The target was a SnoaL-like domain-containing protein from Pucciniales.

Target sequence: MENPVTDVENVIRSLTEPNKASTMGMNVEKYFTEDAVLYHPFFRVTGRGGIKGIYKTLRMGTIDQKIEFHAVMFNEDKTQVTVDLTEHMNARGVPQQSGRVGLRLIVRLHLIHDTDGKYRVTKQEDNFSSDSAAIGLPVMPGLSSMVRVMKMLSGLYIGGLGNFFLSRGWFGQ

Starting minibinder sequence: SKLKKFAQAAATAIYNYLMAMLKDYHKDLQGELKEAIEEGNKKEAKETQGDIDDTEAGMAFLVLLHASIRRMIERNLN

Predicted structure:
Amino acid sequence: MENPVTDVENVIRSLTEPNKASTMGMNVEKYFTEDAVLYHPFFRVTGRGGIKGIYKTLRMGTIDQKIEFHAVMFNEDKTQVTVDLTEHMNARGVPQQSGRVGLRLIVRLHLIHDTDGKYRVTKQEDNFSSDSAAIGLPVMPGLSSMVRVMKMLSGLYIGGLGNFFLSRGWFGQ
Amino acid sequence: SKLKKFAQAAATAIYNYLMAMLKDYHKDLQGELKEAIEEGNKKEAKETQGDIDDTEAGMAFLVLLHASIRRMIERNLN
């Protein structure tokens, strides 16, 4: 990006809002350094290839994403930005009227001034808002055998499918 | 048993959801591939074809994973 202060919102939109997976992949190549890292509450990846895999996984599971920006805050030398945003999206394969969700995130980006004069992301840190209802799993004791079975099955399917895509080189492996 | 019947129904619902997700993504990738070919974008076409191949392999794997999980339920729940 030429000027982080004026550009960062459009960069975030370009990484998230296109419905074409190839467009997202191209924008990851454009805006991240080769050795960039992405830290998320549930996973971490290293390298631009792994970050591209994460954004493809986002598009595999979700569609029609729109970003609502609440605040954009820079450190003094403009090499760190904190973005308070909400991702609005549909679960893929679910009817749009019943599948629309919002996820509030605090995203930190670490920027470097690259040798070609452009700023690129070298580290992305995703954080859930402490009051985010979208990820506030019910703090209920899982006392029902049915809830335990559902959690176990979800883990087996998601873990198995995730390991399969890992073996295909998605996530920088 | 009721728990076994619930577990089989839940497994099938999760499988059906994940398969529908993969099929919809696969459909969109087919459209992206067609566009890339029409535009003469060889790099995008190659990358998109790789994603299609991975998604198709993922669907085949999910079929086997689902069969394996159903067998586990039959053996371990009464």

All structures and outcomes described here were computed, and none was confirmed by experiment.

## Met21Leu and Ile69Ala

The first mutant carried Met21Leu and Ile69Ala; its predicted binding was diminished relative to the starting design, which remained the reference, meaning the best design so far. In the binder's first helix, Met21 had lain against target Met60, Gly61 and Arg92, and the shorter, branched leucine missed Gly61. In the second helix, alanine at 69 kept target Tyr157 but lost Leu156, which binder Leu65 picked up. Either shortened side chain could have left the interface less well filled.

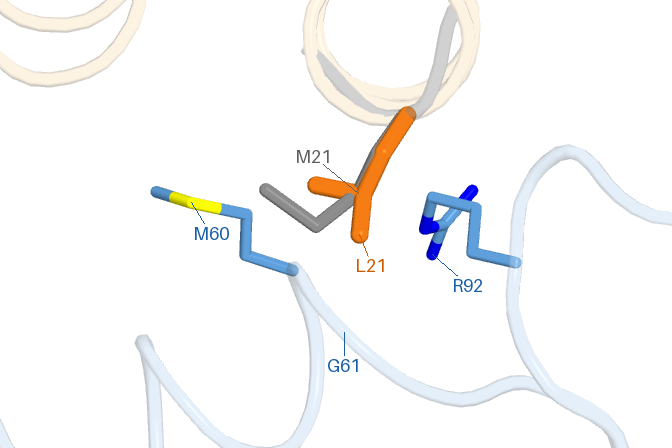
Met21Leu, with the old side chain in gray, the new one in orange, and target Met60, Gly61 and Arg92 in blue. Only one of the repeated predictions is pictured each time, with dashes for its possible hydrogen bonds; the discussion ignores those that don't recur across predictions.

## Tyr25Phe

Tyr25Phe was flagged for a predicted affinity gain and became the reference. Without its hydroxyl, this first-helix ring still sat among target Ala21, Arg59, Met60 and Arg92, and it now met Trp170 too. Binder Leu22 also reached target Phe165. A hydroxyl is costly to bury without a hydrogen-bond partner, so the site probably suited a purely nonpolar ring better.

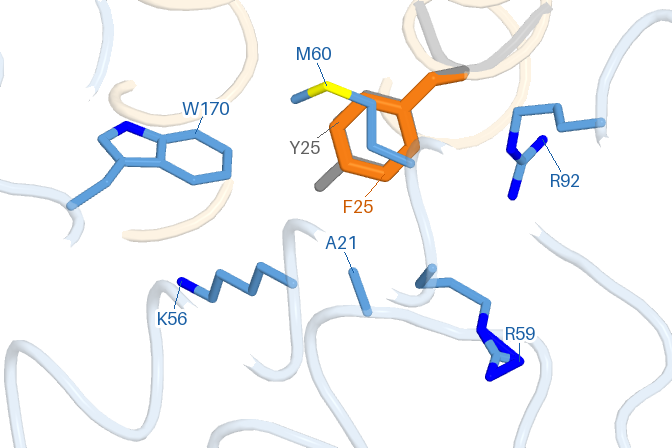
Tyr25Phe among target Ala21, Arg59, Met60, Arg92 and Trp170.

## Asp24Ser and Gly58Ala

Computed against the reference, Asp24Ser with Gly58Ala was positive for binding, and both were carried forward. Binder position 24 exchanged a salt bridge to target Arg92 for hydrogen bonding to the same residue, partly through the backbone. In the second helix, Gly58 had only grazed the target, whereas alanine rested on its Phe164 and Phe165. The added methyl may have filled a small gap, and alanine also favors helices more than glycine does, but the contributions of the two mutations could not be separated.

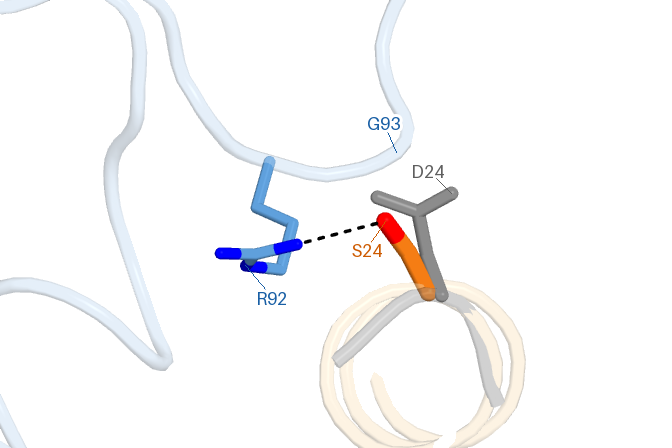
Asp24Ser beside target Arg92 and Gly93.

## Ala57Leu and Leu77Phe

The modelled grip of the mutant carrying Ala57Leu and Leu77Phe tightened, making it the new reference. Leucine at 57 placed a larger nonpolar group against target Phe164, which alanine had already touched. In the binder's terminal loop, Leu77 had made no lasting contact, but phenylalanine reached target Val149 and Met152. The added hydrophobic coverage from one or both changes apparently outweighed the packing lost by binder Leu3 on target Ser145 and by binder Met72 on target Leu156.

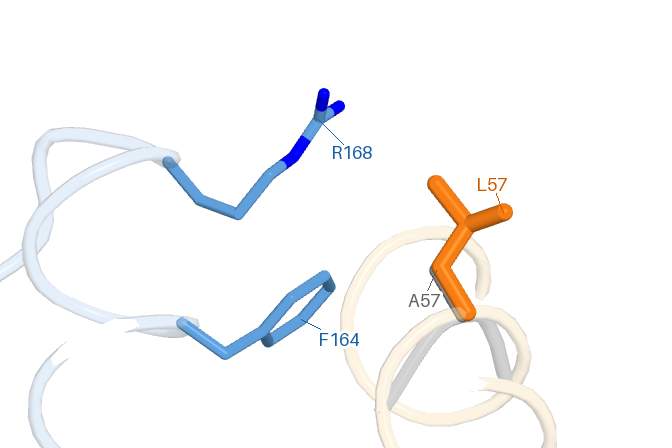
Ala57Leu beside target Phe164 and Arg168.

## Leu3Met and Phe25Gln

Once Leu3Met and Phe25Gln were made, the binder was predicted to grip far more loosely than the reference, and neither was kept. Near the start of the binder, position 3 shifted from target Val149 to Ser145. Glutamine at 25 retained only target Met60 from the ring's broad set of neighbors, and binder Asp54 lost its hydrogen bond to target Trp170. Replacing the ring with a flexible polar group seemed the likelier cause, although it was not tested alone.

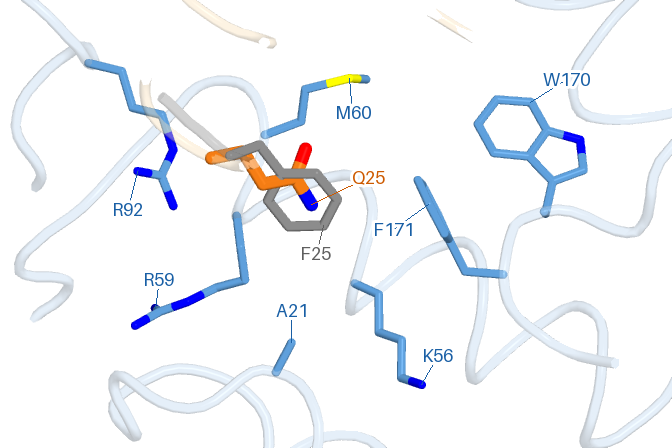
Phe25Gln among target Ala21, Arg59, Met60, Arg92 and Trp170.

## Glu32Arg and Lys43Ser

This mutant combined Glu32Arg and Lys43Ser; predicted binding was greatly diminished, and the reference stood. Binder Glu32, in the first helix, had hydrogen-bonded to target Ser22 and to the backbone of Ala21 and Ser22. Arginine, a donor where glutamate is an acceptor, turned to the backbone of target Asn19 and brought its positive charge close to target Arg59. In the second helix, serine at 43 gave up a salt bridge to target Glu29. Both changes could have spoiled the polar match.

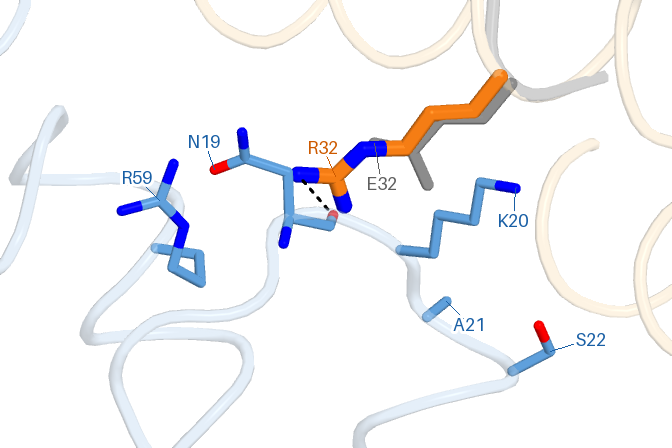
Glu32Arg near target Asn19, Lys20, Ala21, Ser22 and Arg59.

## Phe61Ser and Phe77Trp

Phe61Ser with Phe77Trp was flagged for a large predicted affinity loss and was dropped. Midway along the binder's second helix, Phe61 had covered target Gly160, Leu161 and Phe164, while serine touched only Phe164. A glycine leaves a hollow on a helix surface that a ring can fill and a small polar group cannot. Since tryptophan at 77 kept target Val149 and Met152, the contacts pointed mainly to position 61.

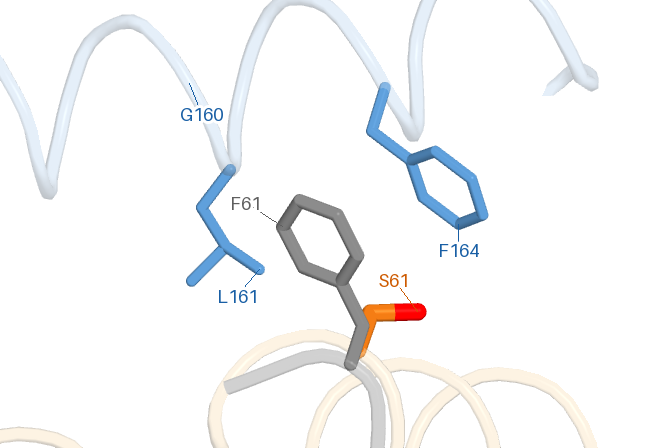
Phe61Ser facing target Gly160, Leu161 and Phe164.

## Lys43Tyr

Computed against the reference, Lys43Tyr was flat for binding, so lysine stayed. Tyrosine gave up the salt bridge to target Glu29 and merely brushed that residue and target Lys52. The bridge evidently contributed little, as is common where water competes for the charges. This suggested that Glu32Arg had caused most of the earlier loss with Lys43Ser.

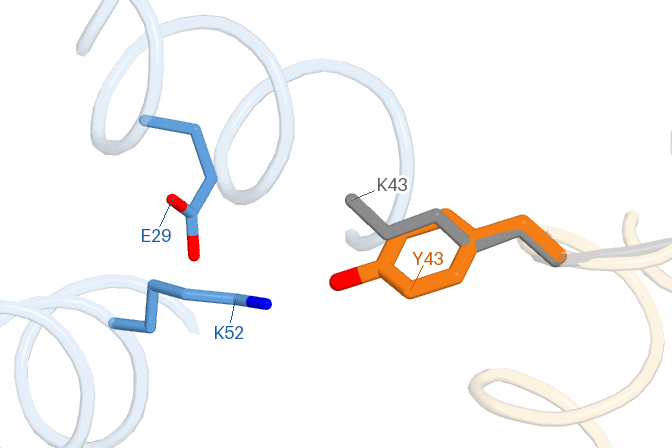
Lys43Tyr near target Glu29 and Lys52.

## Asp51Trp and Phe61Gln

With Asp51Trp and Phe61Gln, both in the second helix, the predicted grip on the target loosened, and the pair was set aside. Tryptophan at 51 gained target Ala21 and Ser22 but gave up Trp170 and the salt bridge to Lys56. Glutamine at 61, like serine before it, lost target Gly160 and Leu161. That repetition supported a need for nonpolar bulk at 61, though the missing salt bridge may also have mattered.

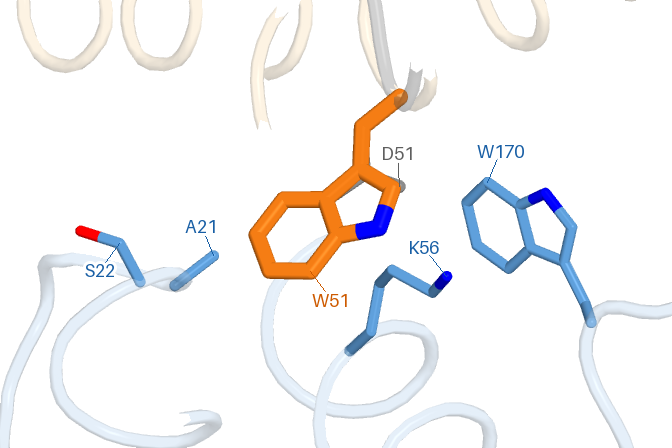
Asp51Trp among target Ala21, Ser22, Lys56 and Trp170.

## Ser24Glu and Ala58Val

Once Ser24Glu and Ala58Val were introduced, the binder was expected to hold the target much more loosely than the reference did, and both were discarded. Glutamate at 24 formed a salt bridge with target Arg92 and a hydrogen bond to the Gly93 backbone. Valine at 58 kept target Phe164 and Phe165 and added Trp170, but binder Asp54 lost its hydrogen bond to that tryptophan and its packing against target Arg168. Valine's branched side chain may have crowded a space that fitted a methyl group.

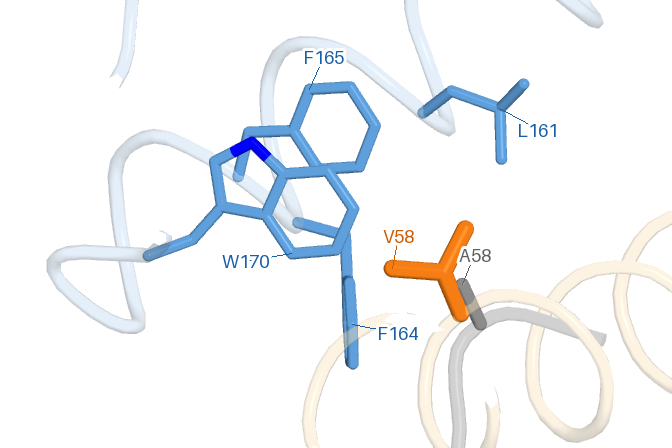
Ala58Val among target Leu161, Phe164, Phe165 and Trp170.

## Ser24Glu and Phe25Trp

This mutant paired Ser24Glu with Phe25Trp; predicted binding was preserved, and the reference was unchanged. Tryptophan at 25 kept most of phenylalanine's neighbors, trading target Trp170 for Lys56, so a larger aromatic ring seemed acceptable. Glutamate at 24 made the same contacts as in the preceding mutant. Its presence here without a net penalty implicated Ala58Val in that loss, unless tryptophan was masking a cost.

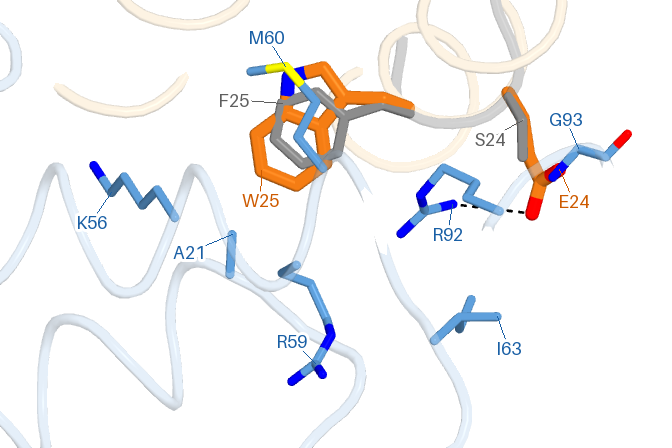
Phe25Trp and Ser24Glu with target Ala21, Lys56, Arg59, Met60, Arg92 and Gly93.

## Leu22Met and Phe25Val

Leu22Met with Phe25Val was flagged for a steep fall in computed affinity and was not adopted. Methionine at 22, a helical turn before 25, kept target Met60 and Leu161 and added Phe165. Valine at 25 held on to target Met60 and Arg92 but fell short of Ala21, Arg59 and Trp170. Taken with the glutamine result, this suggested that position 25 needed a ring's size and reach as well as hydrophobicity.

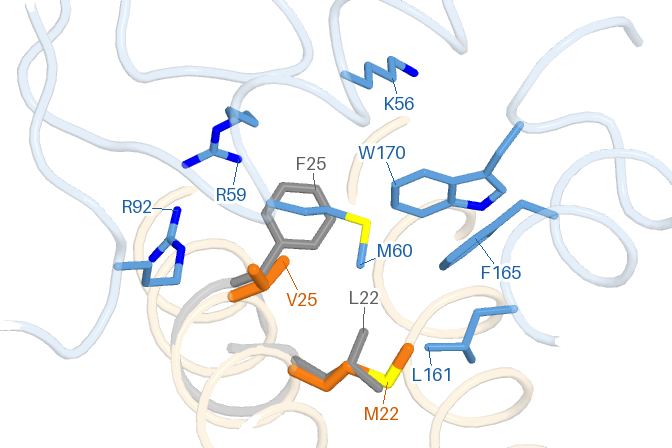
Phe25Val and Leu22Met with target Arg59, Met60, Arg92, Leu161, Phe165 and Trp170.

## Ile14Phe

The computed comparison of Ile14Phe with the reference came out level for binding, and isoleucine was retained. The new first-helix ring kept target Met150, Leu153 and Tyr157 and added Ser154. Binder Leu3 and Phe6 also gained contacts, while binder Ile73 lost target Leu153. The extra bulk appeared to rearrange the packing without improving it.

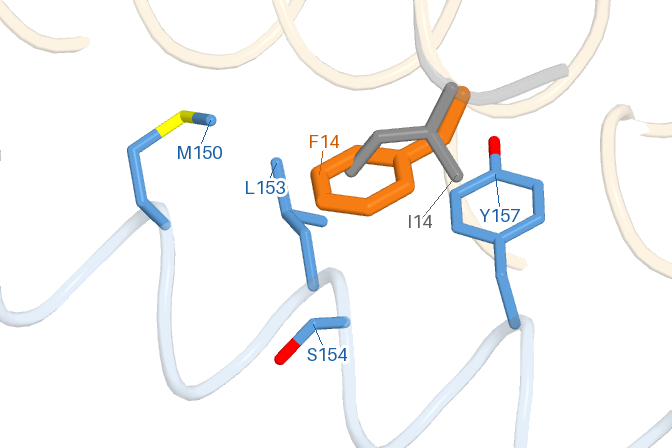
Ile14Phe against target Met150, Leu153, Ser154 and Tyr157.

## Met21Glu and Ala58Asn

The modelled grip of the mutant bearing Met21Glu and Ala58Asn loosened sharply, leaving the reference in place. Glutamate at 21 lost target Met60 and formed no salt bridge with Arg92, despite touching it. Asparagine at 58 reached target Trp170, as valine had, and binder Asp54 again lost its packing against target Arg168. Both mutations put polar groups on largely nonpolar surfaces, where shedding water probably cost more than the contacts repaid.

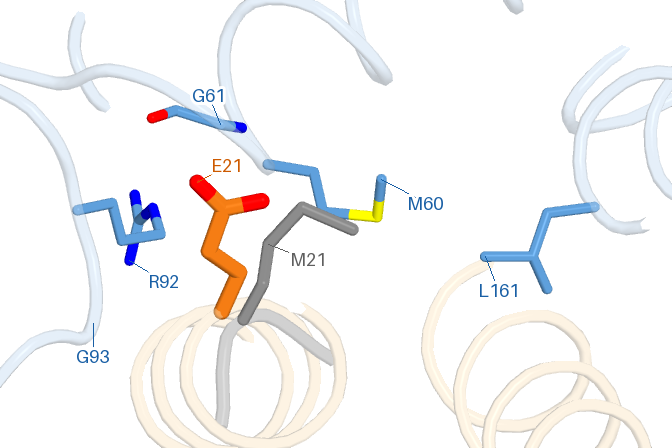
Met21Glu near target Met60, Gly61, Arg92, Gly93 and Leu161.

## Tyr15Leu and Tyr17Lys

Once Tyr15Leu and Tyr17Lys were made in the first helix, the binder was predicted to grip more loosely than the reference, so both tyrosines stayed. Leucine at 15 only skimmed target Tyr157, on which the ring had rested. Lysine at 17 lost target Val94 and found no stable partner. Either ring, or both, may have supplied useful nonpolar coverage.

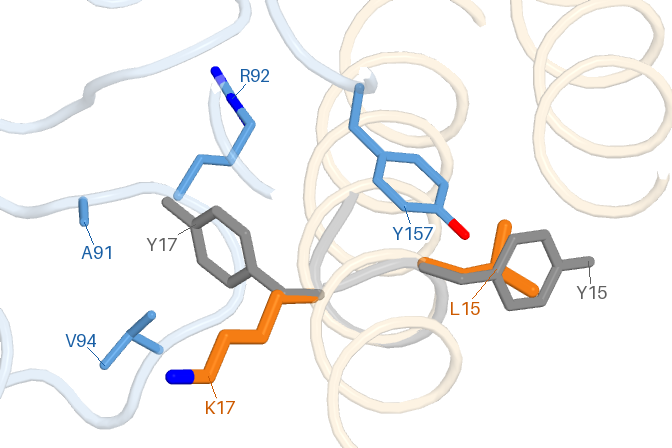
Tyr17Lys and Tyr15Leu with target Ala91, Arg92, Val94 and Tyr157.

## Phe6Val and Ser24Asp

This mutant carried Phe6Val and Ser24Asp; predicted binding was diminished, and neither was kept. Early in the first helix, valine at 6 retained target Met146 but lost Val149, as did binder Leu3. Aspartate at 24 restored the original salt bridge to target Arg92 in place of serine's hydrogen bonding. The result was consistent with serine being preferable to aspartate, but uncovering target Val149 could equally have explained it.

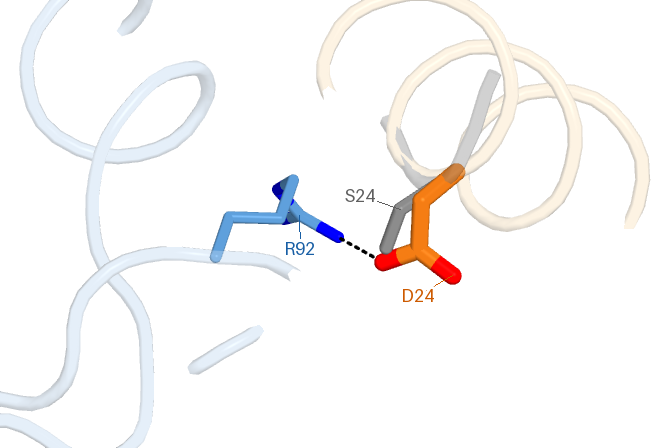
Ser24Asp beside target Arg92.

## The best design and the target's preferences

The best design was the fourth mutant, which had accumulated Asp24Ser, Tyr25Phe, Ala57Leu, Gly58Ala and Leu77Phe. Its predicted binding was far better than that of the starting design, and its interface was modelled with confidence.

Final sequence: SKLKKFAQAAATAIYNYLMAMLKSFHKDLQGELKEAIEEGNKKEAKETQGDIDDTELAMAFLVLLHASIRRMIERNFN

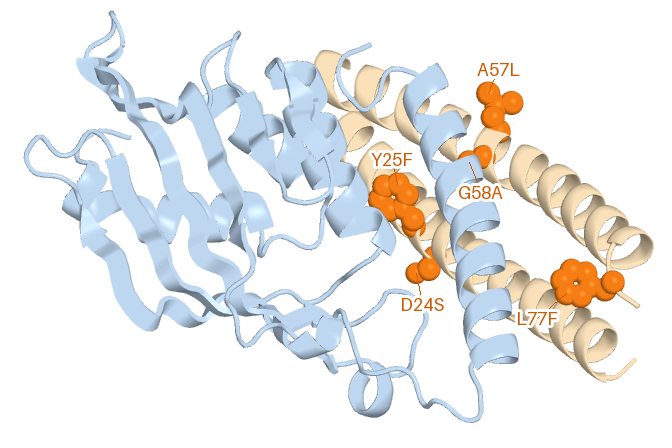
The final complex, with the target in pale blue, the binder in pale orange, and side chains that differ from the start as orange spheres.

The predictions favored a binder that covered the target's hydrophobic helical face, from Met146 to Phe165, and filled the neighboring site around Met60, Arg92 and Trp170. The clearest preference was at binder position 25, where phenylalanine improved on tyrosine, tryptophan appeared tolerable, and mutants with glutamine or valine fared far worse. Paired mutations gave less direct support for binder Phe61 over target Gly160 and Leu161, for Met21 against target Met60, and for a small alanine at 58 against target Phe164 and Phe165. With the same caveat, the predictions favored nonpolar or aromatic bulk at binder positions 6, 15, 17, 57, 69 and 77.

Among the polar contacts, they favored glutamate at 32 to hydrogen-bond with target Ala21 and Ser22, and serine at 24 beside target Arg92, with glutamate a possible alternative there. Binder Asp54 was never mutated, but its contacts with target Arg168 or Trp170 were disturbed in many poorer mutants and seemed worth protecting. Position 14 accepted phenylalanine and position 43 accepted tyrosine, without predicted benefit. The changes to avoid, on these predictions, were small or polar replacements for the rings at 25 and 61, side chains larger than alanine at 58, a negative charge at 21, and a positive charge at 32.